# Mutating a nanobody against a putative bacterial restriction endonuclease

The target was a putative restriction endonuclease domain-containing protein from bacteria.

Target sequence: MSTARVEREATIDDLYSVEGNAELVDGRLVLLPMTGDAHGTAVLGIATSLKLYQRTRGGGRAYSDGVGFIASPRRSFSPDVAWYVGPRSGAKLLMGVPVFAVEIRSPEDYGPSAERRLAVKRADYFVAGTVVVWDVDVLREGLVRVYRADDPEHPTIFRRGEMADAEPAVPGWRMPVDELFR

Starting nanobody sequence: QVQLQESGGGLVQAGGSLRLSCAASGRTLFVNAMGWFRQAPGKEREFVAAILVQAGLAKYVDSVKGRFTISRDNSKNTVYLEMNSLKPEDTAVYYCGATETGWGKLTNEKAYAYWGQGTQVTVSS

Every structure and every effect described here came from computational prediction, and none was measured.

## G102→D

G102, in the nanobody's CDR3, only grazed target F126, V127 and G129. Changing it to aspartate gave a much worse predicted binder.

The variant could not be placed on the target with confidence. This part of the target is the C-terminal end of a helix, where exposed carbonyls would make poor neighbours for a carboxylate, and there may also have been little room for a side chain.

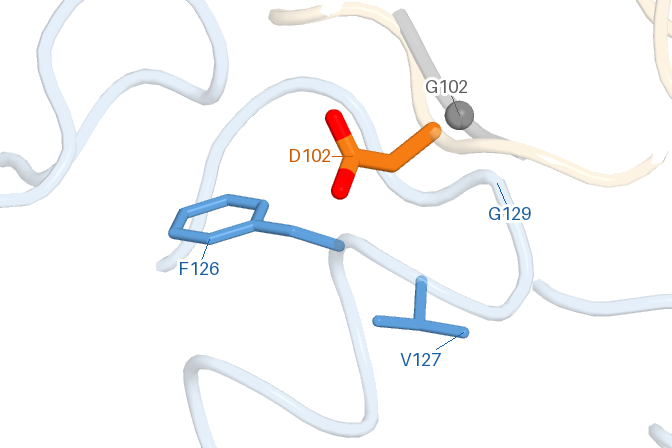
G102→D laid onto the parent's pose, with the old residue in gray, the new side chain in orange and target F126, V127 and G129 in blue. Only one of the repeated predictions is pictured each time, with dashes for its possible hydrogen bonds; the discussion ignores those that don't recur across predictions.

## L57→W

In CDR2, L57 rested against target V131 and P168. Next to the parent sequence, the tryptophan variant was predicted to bind far worse.

No reliable complex emerged. Tryptophan kept the position hydrophobic, so I suspect that its large, rigid ring did not fit where leucine had.

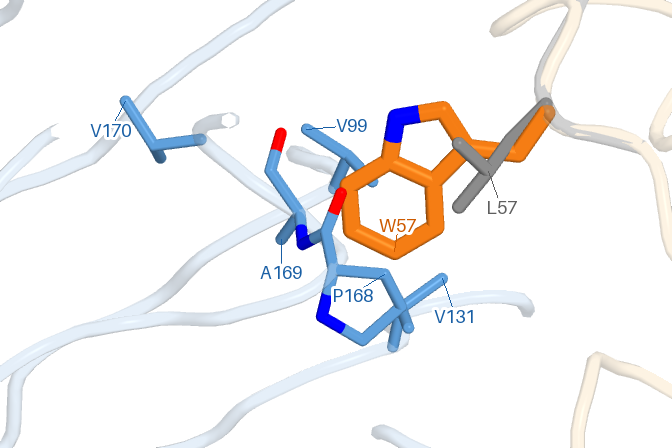
L57→W superimposed on the parent's pose, with target V99, V131, P168, A169 and V170.

## L57→N

The same leucine, lying on target V131 and P168, was next changed to asparagine. With this mutation introduced, predicted affinity fell sharply.

The binding mode became uncertain. Asparagine is close to leucine in size, which points to polarity as the problem: its amide would shed water against nonpolar side chains that offer no hydrogen bonds in return.

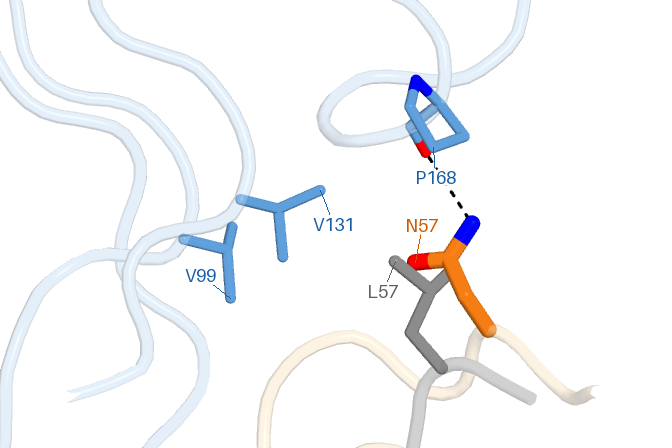
L57→N beside target V99, V131 and P168.

## L57→T

Threonine then took the place of the nanobody's L57 opposite target V131 and P168. According to the prediction, this probably lowered affinity a great deal.

Again there was no trustworthy structure to inspect. Threonine is short, branched at the β-carbon and partly polar, and probably could not cover the surface that leucine had reached.

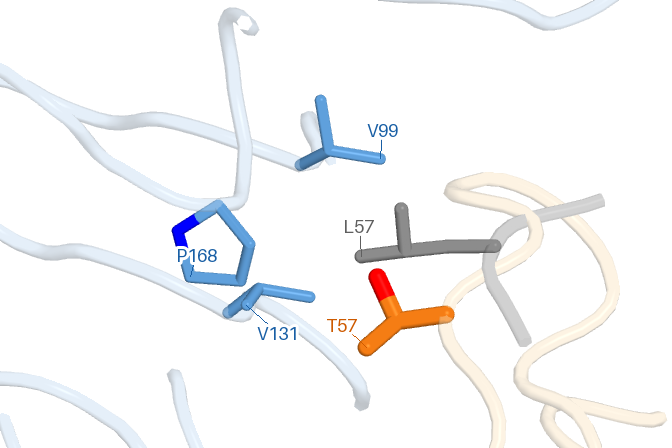
L57→T with target V99, V131 and P168.

## G104→T

G104 in CDR3 made only glancing contact with target A149 and D150. Built into the parent sequence, G104→T greatly loosened modelled binding.

The nanobody had no well-defined position on the target. Its adjacent W103 packed against target V131, A149 and P168 and hydrogen-bonded to D150, so extra bulk or an altered backbone at 104 may have dislodged that ring.

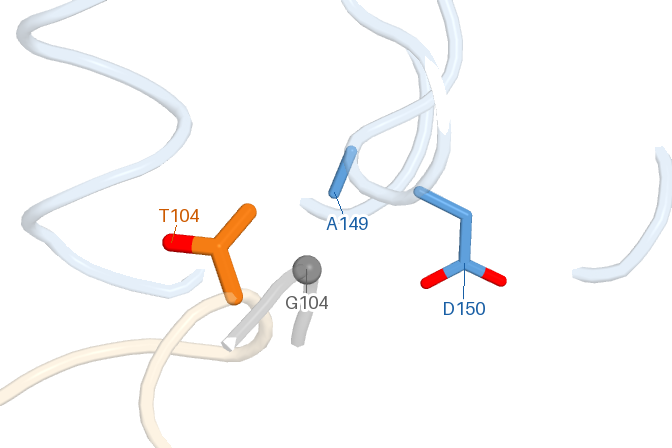
G104→T near target A149 and D150.

## L57→M

Methionine was substituted for L57, the CDR2 contact with target V131 and P168. The result was likely a tighter binder, by prediction, and it became the parent sequence.

M57 kept both contacts and added target V99 and A169. A long, unbranched, nonpolar chain could presumably follow this patch further than leucine did. That reading also fits the other substitutions, with tryptophan too bulky, asparagine too polar and threonine too short.

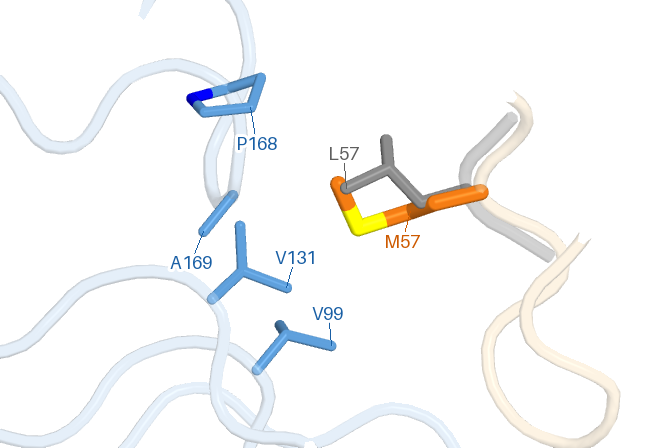
L57→M among target V99, V131, P168 and A169.

## G104→E

With M57 in place, the nanobody's G104, which skimmed target A149 and D150, was changed to glutamate. This made a far worse binder in the prediction.

No convincing complex was found. Repulsion from target D150 is plausible, but neutral threonine had also done badly, so the simpler inference is that the position needed glycine's small size or backbone freedom.

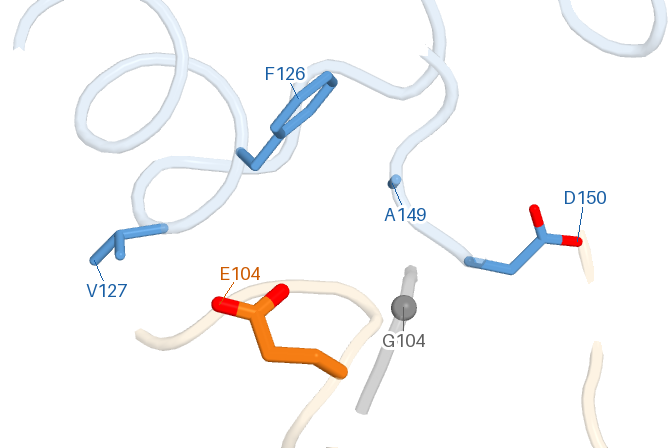
G104→E with target F126, V127, A149 and D150.

## L52→M

L52 in CDR2 lightly brushed target G129 and V131. Compared with the parent sequence, the methionine variant was predicted to bind better, and M52 was carried forward alongside M57.

M52 packed against target G129. Glycine leaves its backbone accessible, and flexible methionine may have settled onto it more readily than branched leucine could.

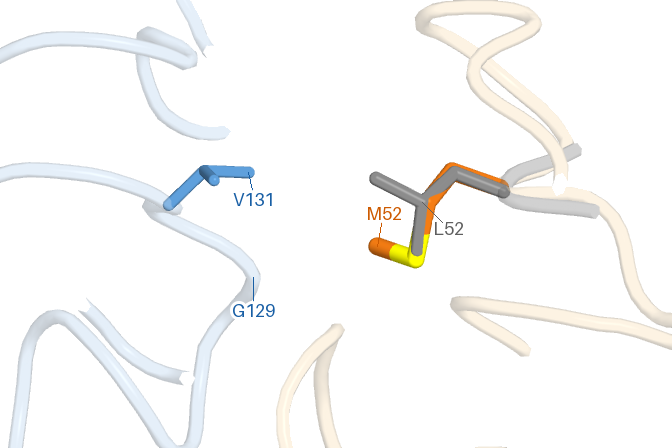
L52→M next to target G129 and V131.

## N32→V

N32 in CDR1 formed a hydrogen bond to the backbone of target A128. Once valine replaced it, computed affinity dropped steeply.

V32 made only marginal contact with target A128 and G129. The mutation removed the hydrogen bond, and valine seems to have been too short to offer useful packing in exchange.

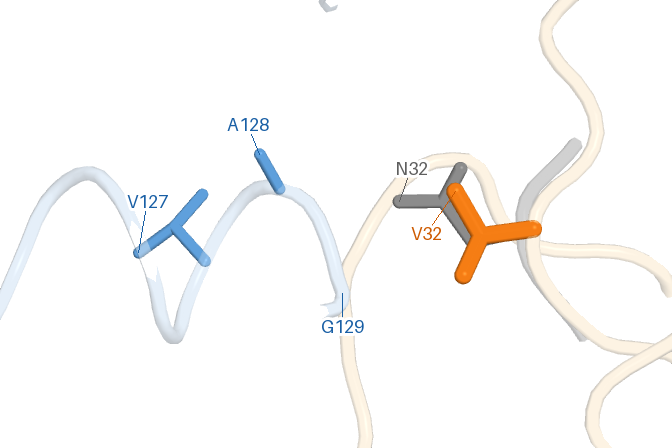
N32→V beside target V127, A128 and G129.

## G102→P

Proline was introduced at the nanobody's G102, which lay at the fringe of target F126, V127 and G129. The prediction indicated a large loss of affinity.

The variant's placement was unreliable. Proline has no charge, but like aspartate it adds bulk and restricts the backbone. Together, the two results suggest that CDR3 needed a small, adaptable residue here.

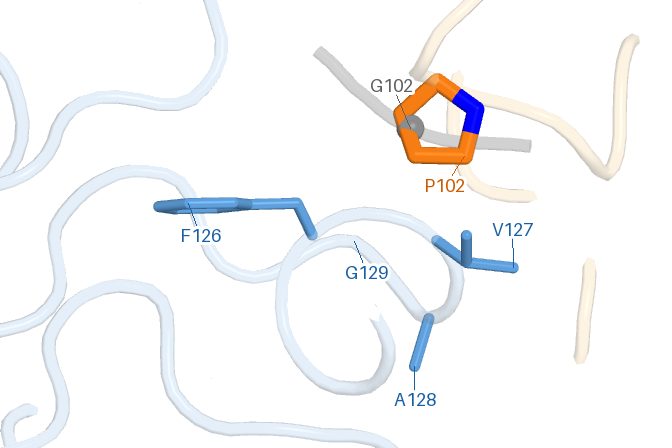
G102→P with target F126, V127, A128 and G129.

## F30→P

In the parent sequence at this stage, F30 of CDR1 lay against target A71, S72 and P73. Mutating it to proline weakened predicted binding severely.

P30 kept no consistent contact with the target. Loss of the aromatic surface is one likely cause, although proline could also have reshaped CDR1, and this variant did not separate the two effects.

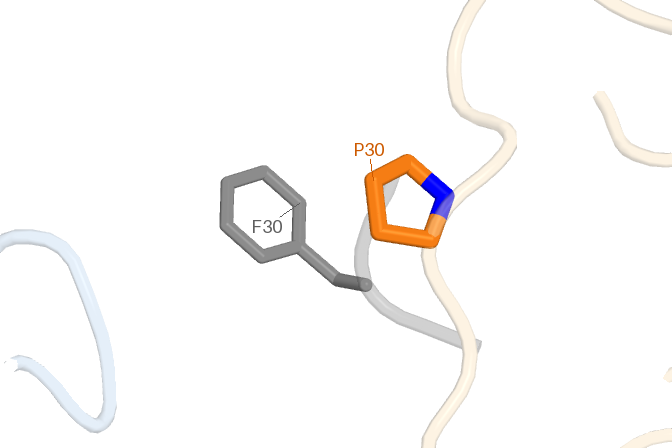
F30→P with the parent nanobody laid onto the variant's pose and no target residue near enough to draw.

## N32→L

The nanobody's N32, still hydrogen-bonded to the target A128 backbone, was changed to leucine. The variant was computed to be a tighter binder and became the parent sequence, carrying L32, M52 and M57.

L32 packed on target A128. Leucine reaches one carbon further than valine, which may explain why it could compensate for the lost hydrogen bond. The interface also shifted elsewhere: M57 regained a contact with target A169 that had lapsed, while M52 lost its packing on target G129. The benefit may therefore not have been entirely local.

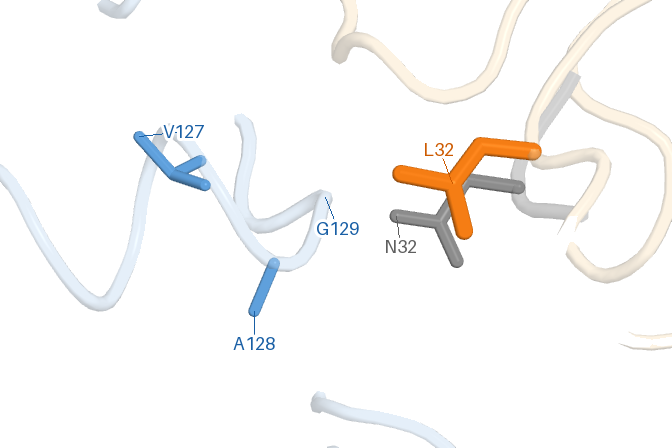
N32→L alongside target V127, A128 and G129.

## Q54→E

Q54 in CDR2 hydrogen-bonded to the backbone of target V85 and M95 and leaned on G86. Relative to the parent sequence, the glutamate variant was expected to bind much more weakly.

E54 made neither hydrogen bond and scarcely reached target V85, G86 and P87. Glutamate has nearly the same shape as glutamine but cannot donate a hydrogen bond to a backbone carbonyl, so the amide NH₂ was probably what mattered.

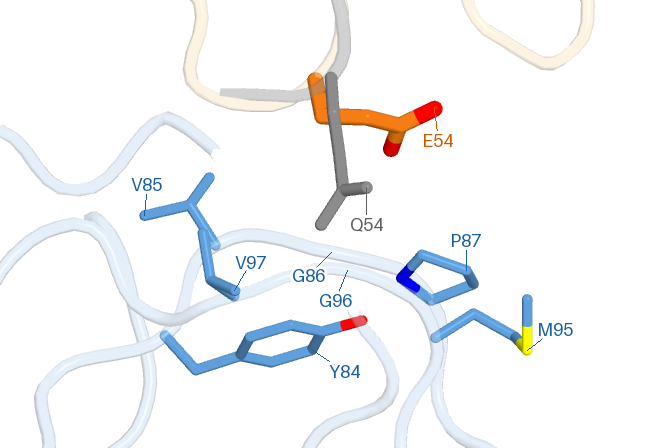
Q54→E with target residues including V85, G86, P87 and M95.

## M52→D

By now the nanobody's M52 was only in slight contact with target G129. With aspartate there, predicted affinity fell a long way.

No dependable binding mode remained, which the loss of so faint a contact does not explain. Leucine and methionine had both been accommodated, so the cost may have come from partly burying a charge.

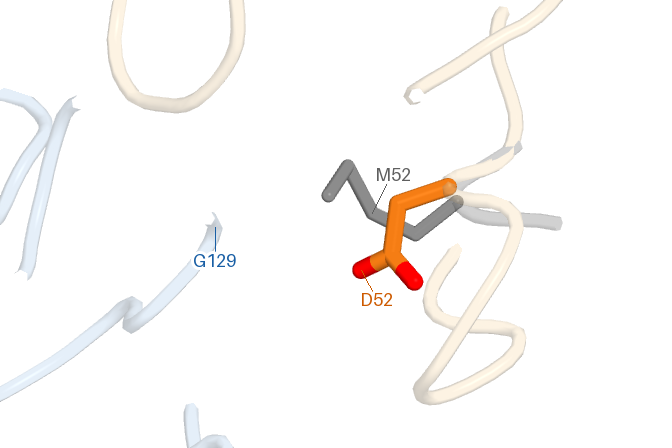
M52→D overlaid on the parent's pose, with target G129.

## L32→E

L32 in CDR1, packed against target A128, was replaced with glutamate. In the prediction, this probably reduced affinity substantially.

The complex could not be modelled with confidence. Glutamate offers neither asparagine's hydrogen-bond donor nor leucine's nonpolar tip, and its charge would likely be unwelcome at the end of the target helix.

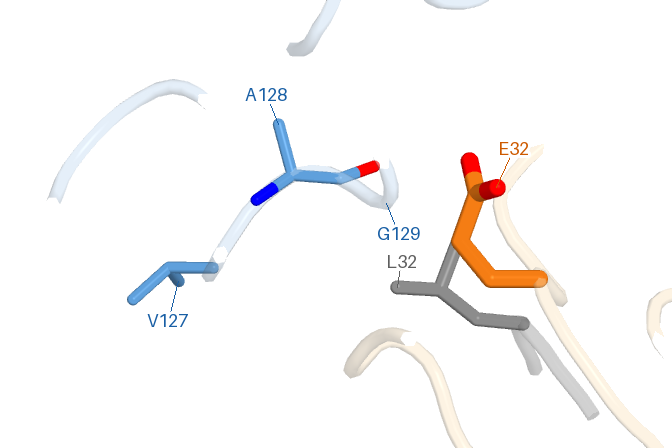
L32→E near target V127, A128 and G129.

## What the predictions favored

The best design combined N32→L, L52→M and L57→M. It had a confidently modelled interface and was predicted to bind far better than the starting nanobody.

Final nanobody sequence: QVQLQESGGGLVQAGGSLRLSCAASGRTLFVLAMGWFRQAPGKEREFVAAIMVQAGMAKYVDSVKGRFTISRDNSKNTVYLEMNSLKPEDTAVYYCGATETGWGKLTNEKAYAYWGQGTQVTVSS

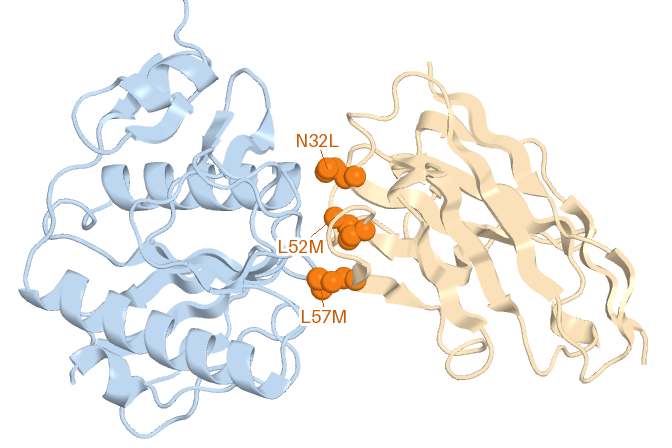
The whole final complex, with the target in pale blue, the nanobody in pale orange and the side chains from N32→L, L52→M and L57→M as orange spheres.

The predictions favored nonpolar side chains with enough reach and modest bulk: methionine at binder position 57 across target V99, V131, P168 and A169, and leucine at 32 against target A128. Methionine was also preferred at 52, although its contact with target G129 ended up slight.

Around these, they favored a neutral amide at binder position 54 for the backbone of target V85 and M95. The nanobody's K59 formed a salt bridge with target D150, while its W103 hydrogen-bonded to that aspartate and covered target V131, A149 and P168. Neither was mutated, so the case for keeping them rests on their contacts alone.

The predictions argued against bulky, short or polar replacements at binder position 57, valine at 32, and replacing glycine at 102 or 104. Proline at 30 was also disfavored, even though F30 was not among the final design's main contacts. Acidic residues were predicted to weaken binding greatly wherever they were tried, at 32, 52, 54, 102 and 104.